User: The target is a DNA starvation/stationary phase protection protein from Solirubrobacter: MSSRAPNSPLPDEACEEIGKQFQLTLVELIALSLAGKQLQWTCYGRDLVSVHGYLGRLVDEWRALQDVVAGRAAAIGMALDGSAAAVIELDDHRPLEPGFTEAGAAIERLCLQVWDVALRVRQRADRLAALDAVSHHALLGVQGTLEDQLWMLRGQLVD

The starting nanobody is: QVQLVESGGGLVQAGDSLTLSCAASGRTDMTLYMGWFRQHPGKEREFVASINLLLDKTYYADSVKGRFTISRDDVKNMVYLQMNSLKPEDTAVYYCAAKQGHLGPETAERYDYWGQGTQVTVSS

This is the structural model for those sequences.
Amino acid sequence: MSSRAPNSPLPDEACEEIGKQFQLTLVELIALSLAGKQLQWTCYGRDLVSVHGYLGRLVDEWRALQDVVAGRAAAIGMALDGSAAAVIELDDHRPLEPGFTEAGAAIERLCLQVWDVALRVRQRADRLAALDAVSHHALLGVQGTLEDQLWMLRGQLVD
Amino acid sequence: QVQLVESGGGLVQAGDSLTLSCAASGRTDMTLYMGWFRQHPGKEREFVASINLLLDKTYYADSVKGRFTISRDDVKNMVYLQMNSLKPEDTAVYYCAAKQGHLGPETAERYDYWGQGTQVTVSS
Repeated sequence: MSSRAPNSPLPDEACEEIGKQFQLTLVELIALSLAGKQLQWTCYGRDLVSVHGYLGRLVDEWRALQDVVAGRAAAIGMALDGSAAAVIELDDHRPLEPGFTEAGAAIERLCLQVWDVALRVRQRADRLAALDAVSHHALLGVQGTLEDQLWMLRGQLVD
Repeated sequence: QVQLVESGGGLVQAGDSLTLSCAASGRTDMTLYMGWFRQHPGKEREFVASINLLLDKTYYADSVKGRFTISRDDVKNMVYLQMNSLKPEDTAVYYCAAKQGHLGPETAERYDYWGQGTQVTVSS
């Protein structure tokens, strides 16, 4: 809890703005976890065992980040919508085609999706910096995790 | 907050080669694509080539495939357009552009930052 709003809830406008940014972040993290699971089920090729395990860990991490974002939103009185309908409406993504995906292509596809989410989370964190330190900190944590994952995903694609 | 400066334009004869350079500075760590667009007199900007800086994948307009090559130098934050077998219809102002998001690498409206442009004139 930051010292910005001692002994009281945040102003309604701040809560609404934070809730809006967290809602967008939540649906993007859900979309990442759905893409990661689908690729985990259907990827094939070289290094399959290690890629399968890695995808599982990424999904677990994205699910944990969903809890961070939704938990902070709930703490300031904002109930986020995690339904499939919300993901379809709010996440600006290209859904995966049904079928099997070569393991390297799966990594490339996730690199691009993680990049877009990390970019947007960075921008959202900047918006929250003056509104609420605890909510800003939550998004910085999400940002840091996504940027670490991006580094690792890029490493899978180089010689 | 990315600044782009093109160089290397000029007047050449048909069949000649020319290399355009684009120097990028500022907050380039959030840039996913760098690309080249061109604008013929009285027409809208059209896509020429782009490179995904994360994946090193390249994309080309059909009209330049096999003749133009986009490349980069990460150390110098430079992107190059090697233009071979130039034709009079390649005459245009060439713009370097940079884009943060991954959707629409061939779509000018999706590019966030633009250079001032450099004139390429190919005489017959």

How does it sit?

Model: It lies against target helices. In CDR1, Asp29 forms a salt bridge with target Arg122, which also has the binder's like-charged Arg27 nearby. Binder Met30 rests against target Leu119 and Arg122, and binder Leu32 against target Trp115.

In CDR2, Leu54 meets target Cys111 and Arg154, Leu55 meets target Glu108 and Leu112, and Lys57 pairs with that glutamate. In CDR3, Gln100 touches target Leu119 and makes a backbone hydrogen bond to target Trp115, while His102 lies against target Leu112 and Asp116, with a backbone hydrogen bond to the latter.

Numbering is sequential along each chain, not an antibody scheme. Structures and outcomes alike come from computer prediction, not laboratory measurement.

User: With that as the baseline, what does a round with lysine 57 to histidine and glutamine 100 to asparagine do?

Model: Predicted affinity falls sharply. The variant has no reliable placement, so its contacts are unknown. Shortening binder Lys57 may cost the salt bridge to target Glu108, but either replacement could be responsible.

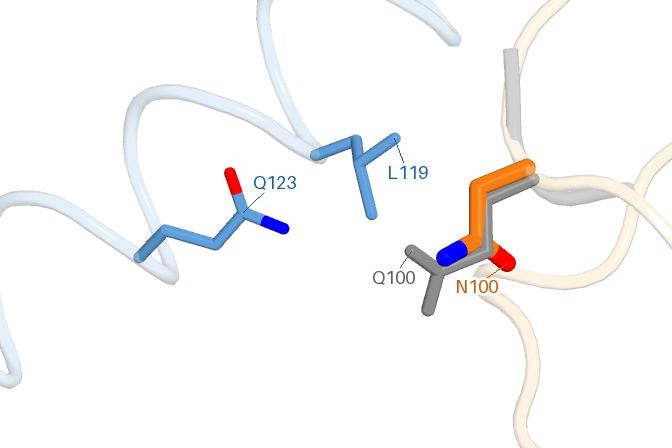
Glutamine 100 to asparagine, overlaid on the baseline pose, with the old side chain gray, the new orange, and target Leu119 and Gln123 blue. Dashes in these pictures mark polar contacts in a single prediction; a bond that most other predictions lack is treated as absent in the text.

User: And leucine 54 to methionine?

Model: Computed binding goes down. Leucine sits against target Cys111 and Arg154, whereas the methionine variant cannot be placed with confidence. Both are hydrophobic, so leucine's branched shape may matter.

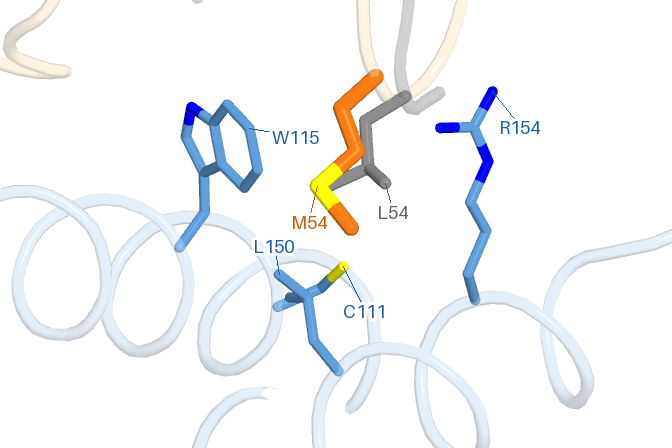
Leucine 54 to methionine, with target Cys111, Trp115, Leu150 and Arg154.

User: What about aspartate 29 to tyrosine?

Model: This is predicted to be very damaging. No dependable pose emerges, plausibly because a bulky neutral ring cannot reproduce aspartate's charge pairing with target Arg122.

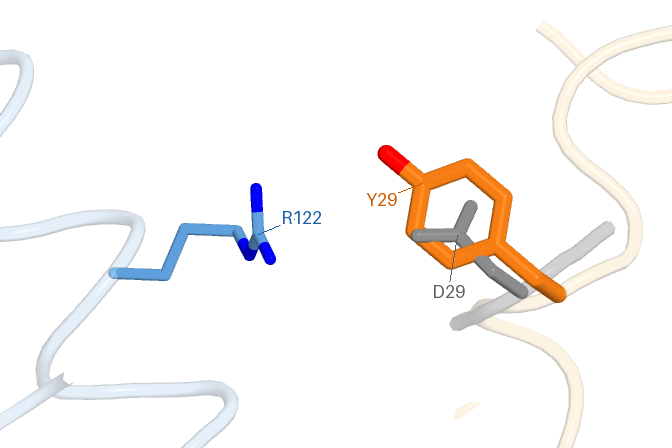
Aspartate 29 to tyrosine, beside target Arg122.

User: Threonine 31 to leucine?

Model: It is predicted to be tolerated, with essentially no change. Both side chains only graze target Trp115, which may explain the indifference. The baseline keeps threonine.

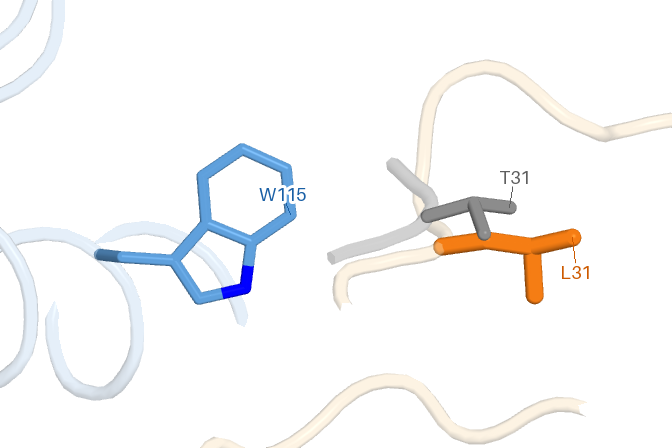
Threonine 31 to leucine, beside target Trp115.

User: What if aspartate 29 to tyrosine comes with glycine 101 to leucine?

Model: Predicted affinity is far lower. The glycine only brushes target Asp116 and Leu119, and the variant's contacts are uncertain. Tyrosine alone already brings a large loss, so all this shows is that leucine fails to rescue it.

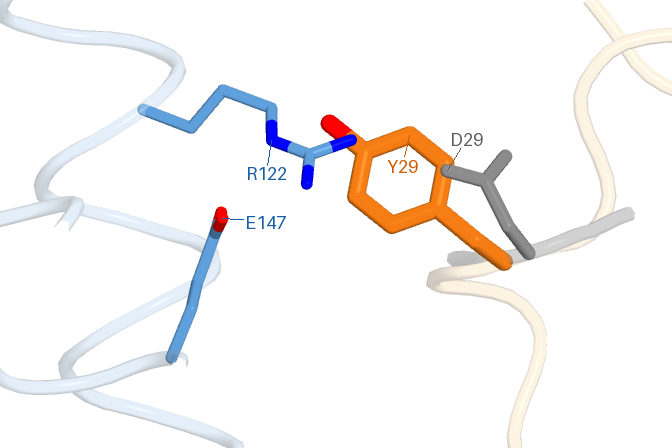
Aspartate 29 to tyrosine, overlaid on the baseline pose, with target Arg122 and Glu147.

User: Aspartate 29 to glutamate, with asparagine 52 to phenylalanine?

Model: The modelled interaction gets much weaker, with no settled pose. Glutamate keeps the charge that suits target Arg122 but reaches farther, while phenylalanine adds bulk where asparagine skims target Leu112. Either could disturb the fit.

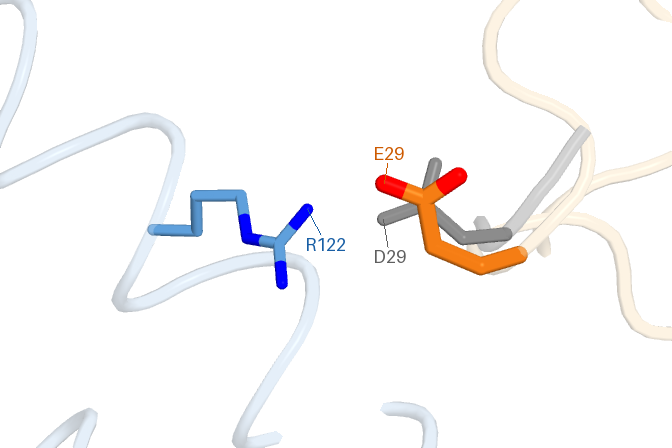
Aspartate 29 to glutamate, overlaid on the baseline pose, with target Arg122.

User: Aspartate 29 to alanine, with histidine 102 to lysine?

Model: Computed binding goes down steeply. Alanine cannot form the salt bridge to target Arg122, and lysine replaces the ring lying against target Leu112 and Asp116. The new pose is unreliable, and the two effects cannot be separated.

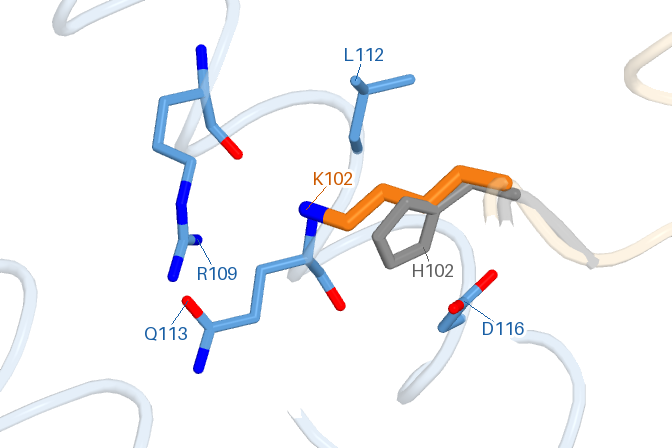
Histidine 102 to lysine, overlaid on the baseline pose, with target Arg109, Leu112, Gln113 and Asp116.

User: Glutamine 100 to leucine, with leucine 103 to glutamate?

Model: Predicted affinity rises, and both replacements enter the baseline. Binder Leu100 keeps the backbone hydrogen bond to target Trp115 and the contact with target Leu119, which may prefer a nonpolar neighbor. Binder Leu103 grazes target Asp92, while the glutamate has no consistent partner in this model. Neither replacement can take sole credit.

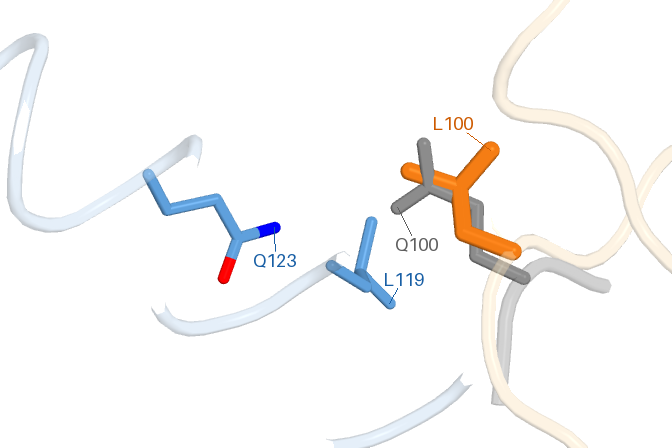
Glutamine 100 to leucine, with target Leu119 and Gln123.

User: How does a round with asparagine 52 to tyrosine and leucine 53 to aspartate go?

Model: Predicted affinity is far below the new baseline's. The original residues only lightly touch target Leu112 and Arg154, respectively, and the variant has no trustworthy placement, so the contacts do not explain the loss.

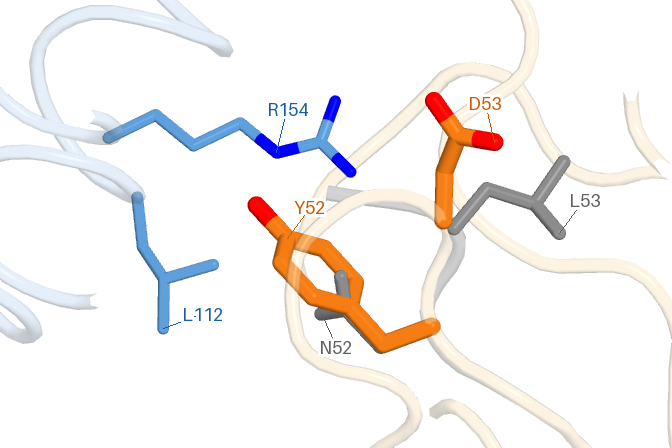
Asparagine 52 to tyrosine and leucine 53 to aspartate, overlaid on the baseline pose, with target Leu112 and Arg154.

User: Threonine 31 to glutamate, with leucine 32 to tyrosine?

Model: The pair is predicted to be highly damaging and leaves the pose uncertain. Tyrosine may be too large for leucine's place against target Trp115, though the added charge next door could also contribute.

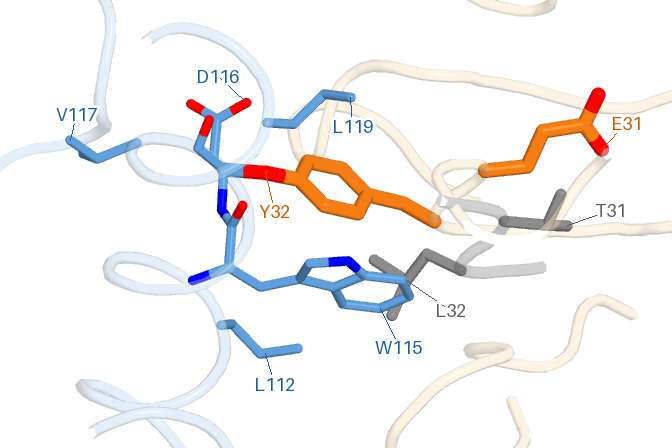
Threonine 31 to glutamate and leucine 32 to tyrosine, with target Leu112, Trp115, Asp116 and Leu119.

User: Histidine 102 to phenylalanine?

Model: The modelled interaction gets much weaker. In this baseline, histidine touches target Leu112 and hydrogen bonds to target Asp116 through both backbone and side chain. Phenylalanine's ring cannot make that side-chain bond, perhaps explaining why no convincing pose appears.

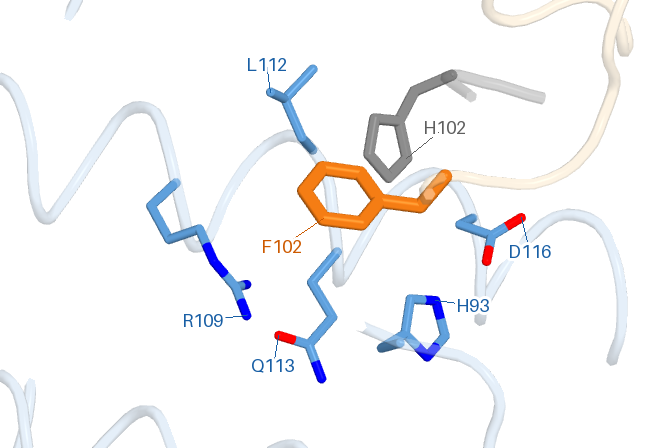
Histidine 102 to phenylalanine, with target His93, Leu112 and Asp116.

User: Aspartate 29 to tryptophan, with leucine 55 to asparagine?

Model: Predicted affinity falls a long way, and the new contacts are unresolved. The binder gives up both an acid facing target Arg122 and a hydrophobic side chain against target Leu112; either loss could matter.

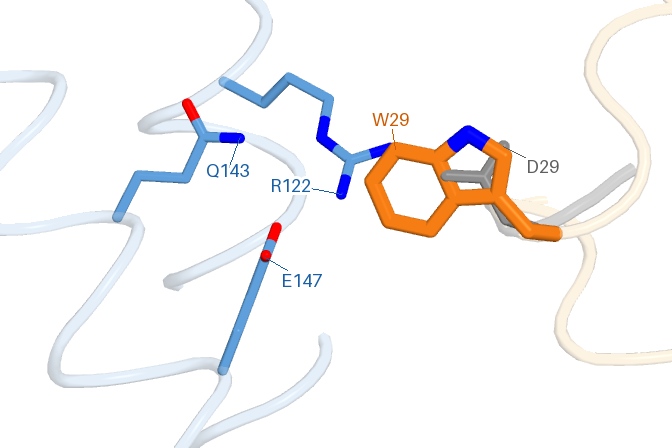
Aspartate 29 to tryptophan, overlaid on the baseline pose, with target Arg122, Gln143 and Glu147.

User: Methionine 30 to tryptophan, with leucine 54 to proline?

Model: Computed binding goes down heavily, without a dependable pose. Tryptophan may crowd methionine's spot on target Leu119 and Arg122. Proline could reshape CDR2, where the baseline's leucine contacts target Cys111, Trp115 and Arg154 and makes a backbone hydrogen bond to that arginine.

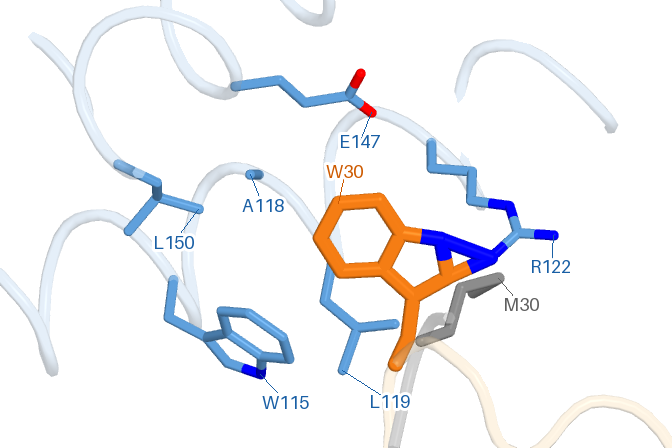
Methionine 30 to tryptophan, with target Trp115, Leu119 and Arg122.

User: Methionine 30 to glutamate, with threonine 31 to valine?

Model: The modelled interaction gets stronger, and both are carried forward. Glutamate preserves methionine's packing against target Leu119 and Arg122 and adds a salt bridge to the arginine. Valine, like threonine, only skims target Trp115. The new charge pair is a plausible cause, though this round does not isolate it.

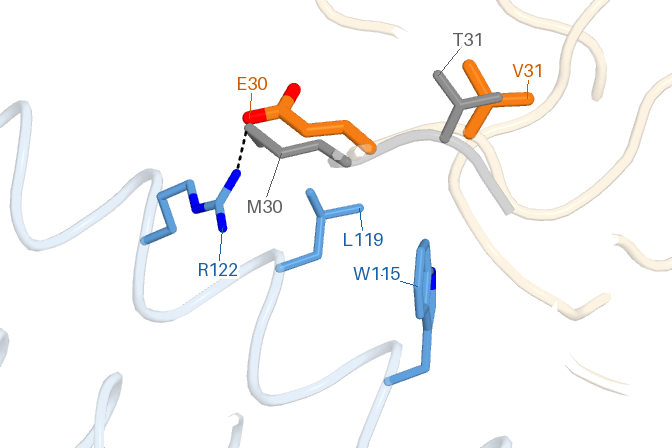
Methionine 30 to glutamate and threonine 31 to valine, with target Trp115, Leu119 and Arg122.

User: Aspartate 29 to valine?

Model: Predicted affinity is lower, so aspartate stays. Valine trades the salt bridge with target Arg122 for a glancing contact with target Trp115. Binder Glu30 apparently cannot fully stand in for the missing acid.

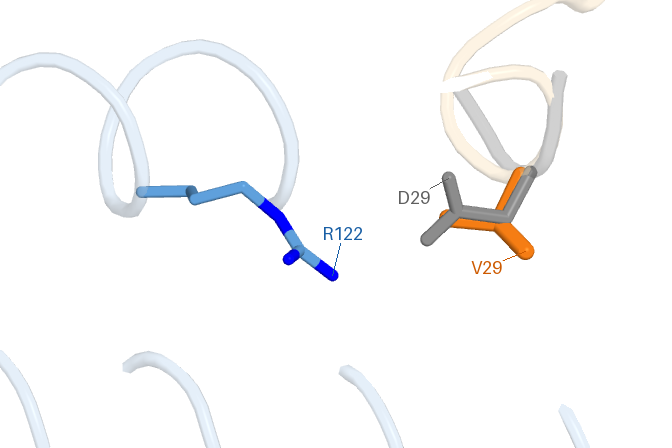
Aspartate 29 to valine, beside target Arg122.

User: Histidine 102 to serine?

Model: This is predicted to be advantageous and joins the baseline. Serine keeps the contact with target Leu112 and the backbone and side-chain hydrogen bonding to target Asp116, but no longer presses against that aspartate. A small hydroxyl may supply the polar interaction with less crowding.

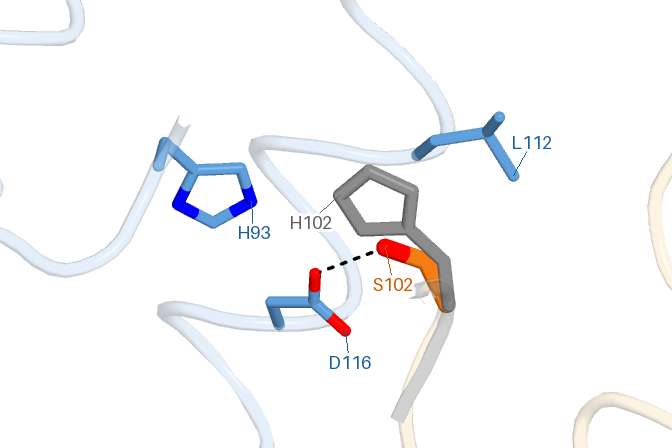
Histidine 102 to serine, with target His93, Leu112 and Asp116.

User: Which design comes out best overall?

Model: The predictions favor this one: QVQLVESGGGLVQAGDSLTLSCAASGRTDEVLYMGWFRQHPGKEREFVASINLLLDKTYYADSVKGRFTISRDDVKNMVYLQMNSLKPEDTAVYYCAAKLGSEGPETAERYDYWGQGTQVTVSS

It carries methionine 30 to glutamate, threonine 31 to valine, glutamine 100 to leucine, histidine 102 to serine and leucine 103 to glutamate. Its predicted affinity is far higher than the starting design's, with moderate confidence in the interface. In this model, binder Glu103 forms a salt bridge with Arg94 in a target loop.

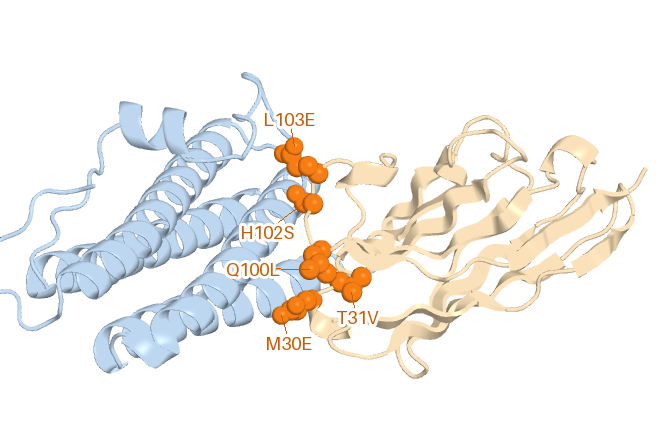
The whole final complex, target pale blue and binder pale orange, with side chains that differ from the start as orange spheres.

User: What does this target want from a binder?

Model: The predictions favor acids at binder positions 29 and 30, facing target Arg122, and a small hydrogen-bonding side chain at 102, facing target Asp116. The favored design keeps leucines at 32, 54 and 55 against the target's hydrophobic Trp115, Cys111 and Leu112, and adds one at 100, whose backbone bonds to that tryptophan. Binder Lys57 and Glu103 complement target Glu108 and Arg94, although neither position is tested alone. Binder position 31 accepts threonine, leucine or valine.

The predictions argue against removing the binder's acid at 29, placing phenylalanine at 102, or swapping its branched Leu54 for methionine. They also disfavor aromatic bulk at binder positions 30, 32 and 52, though that evidence comes only from paired replacements.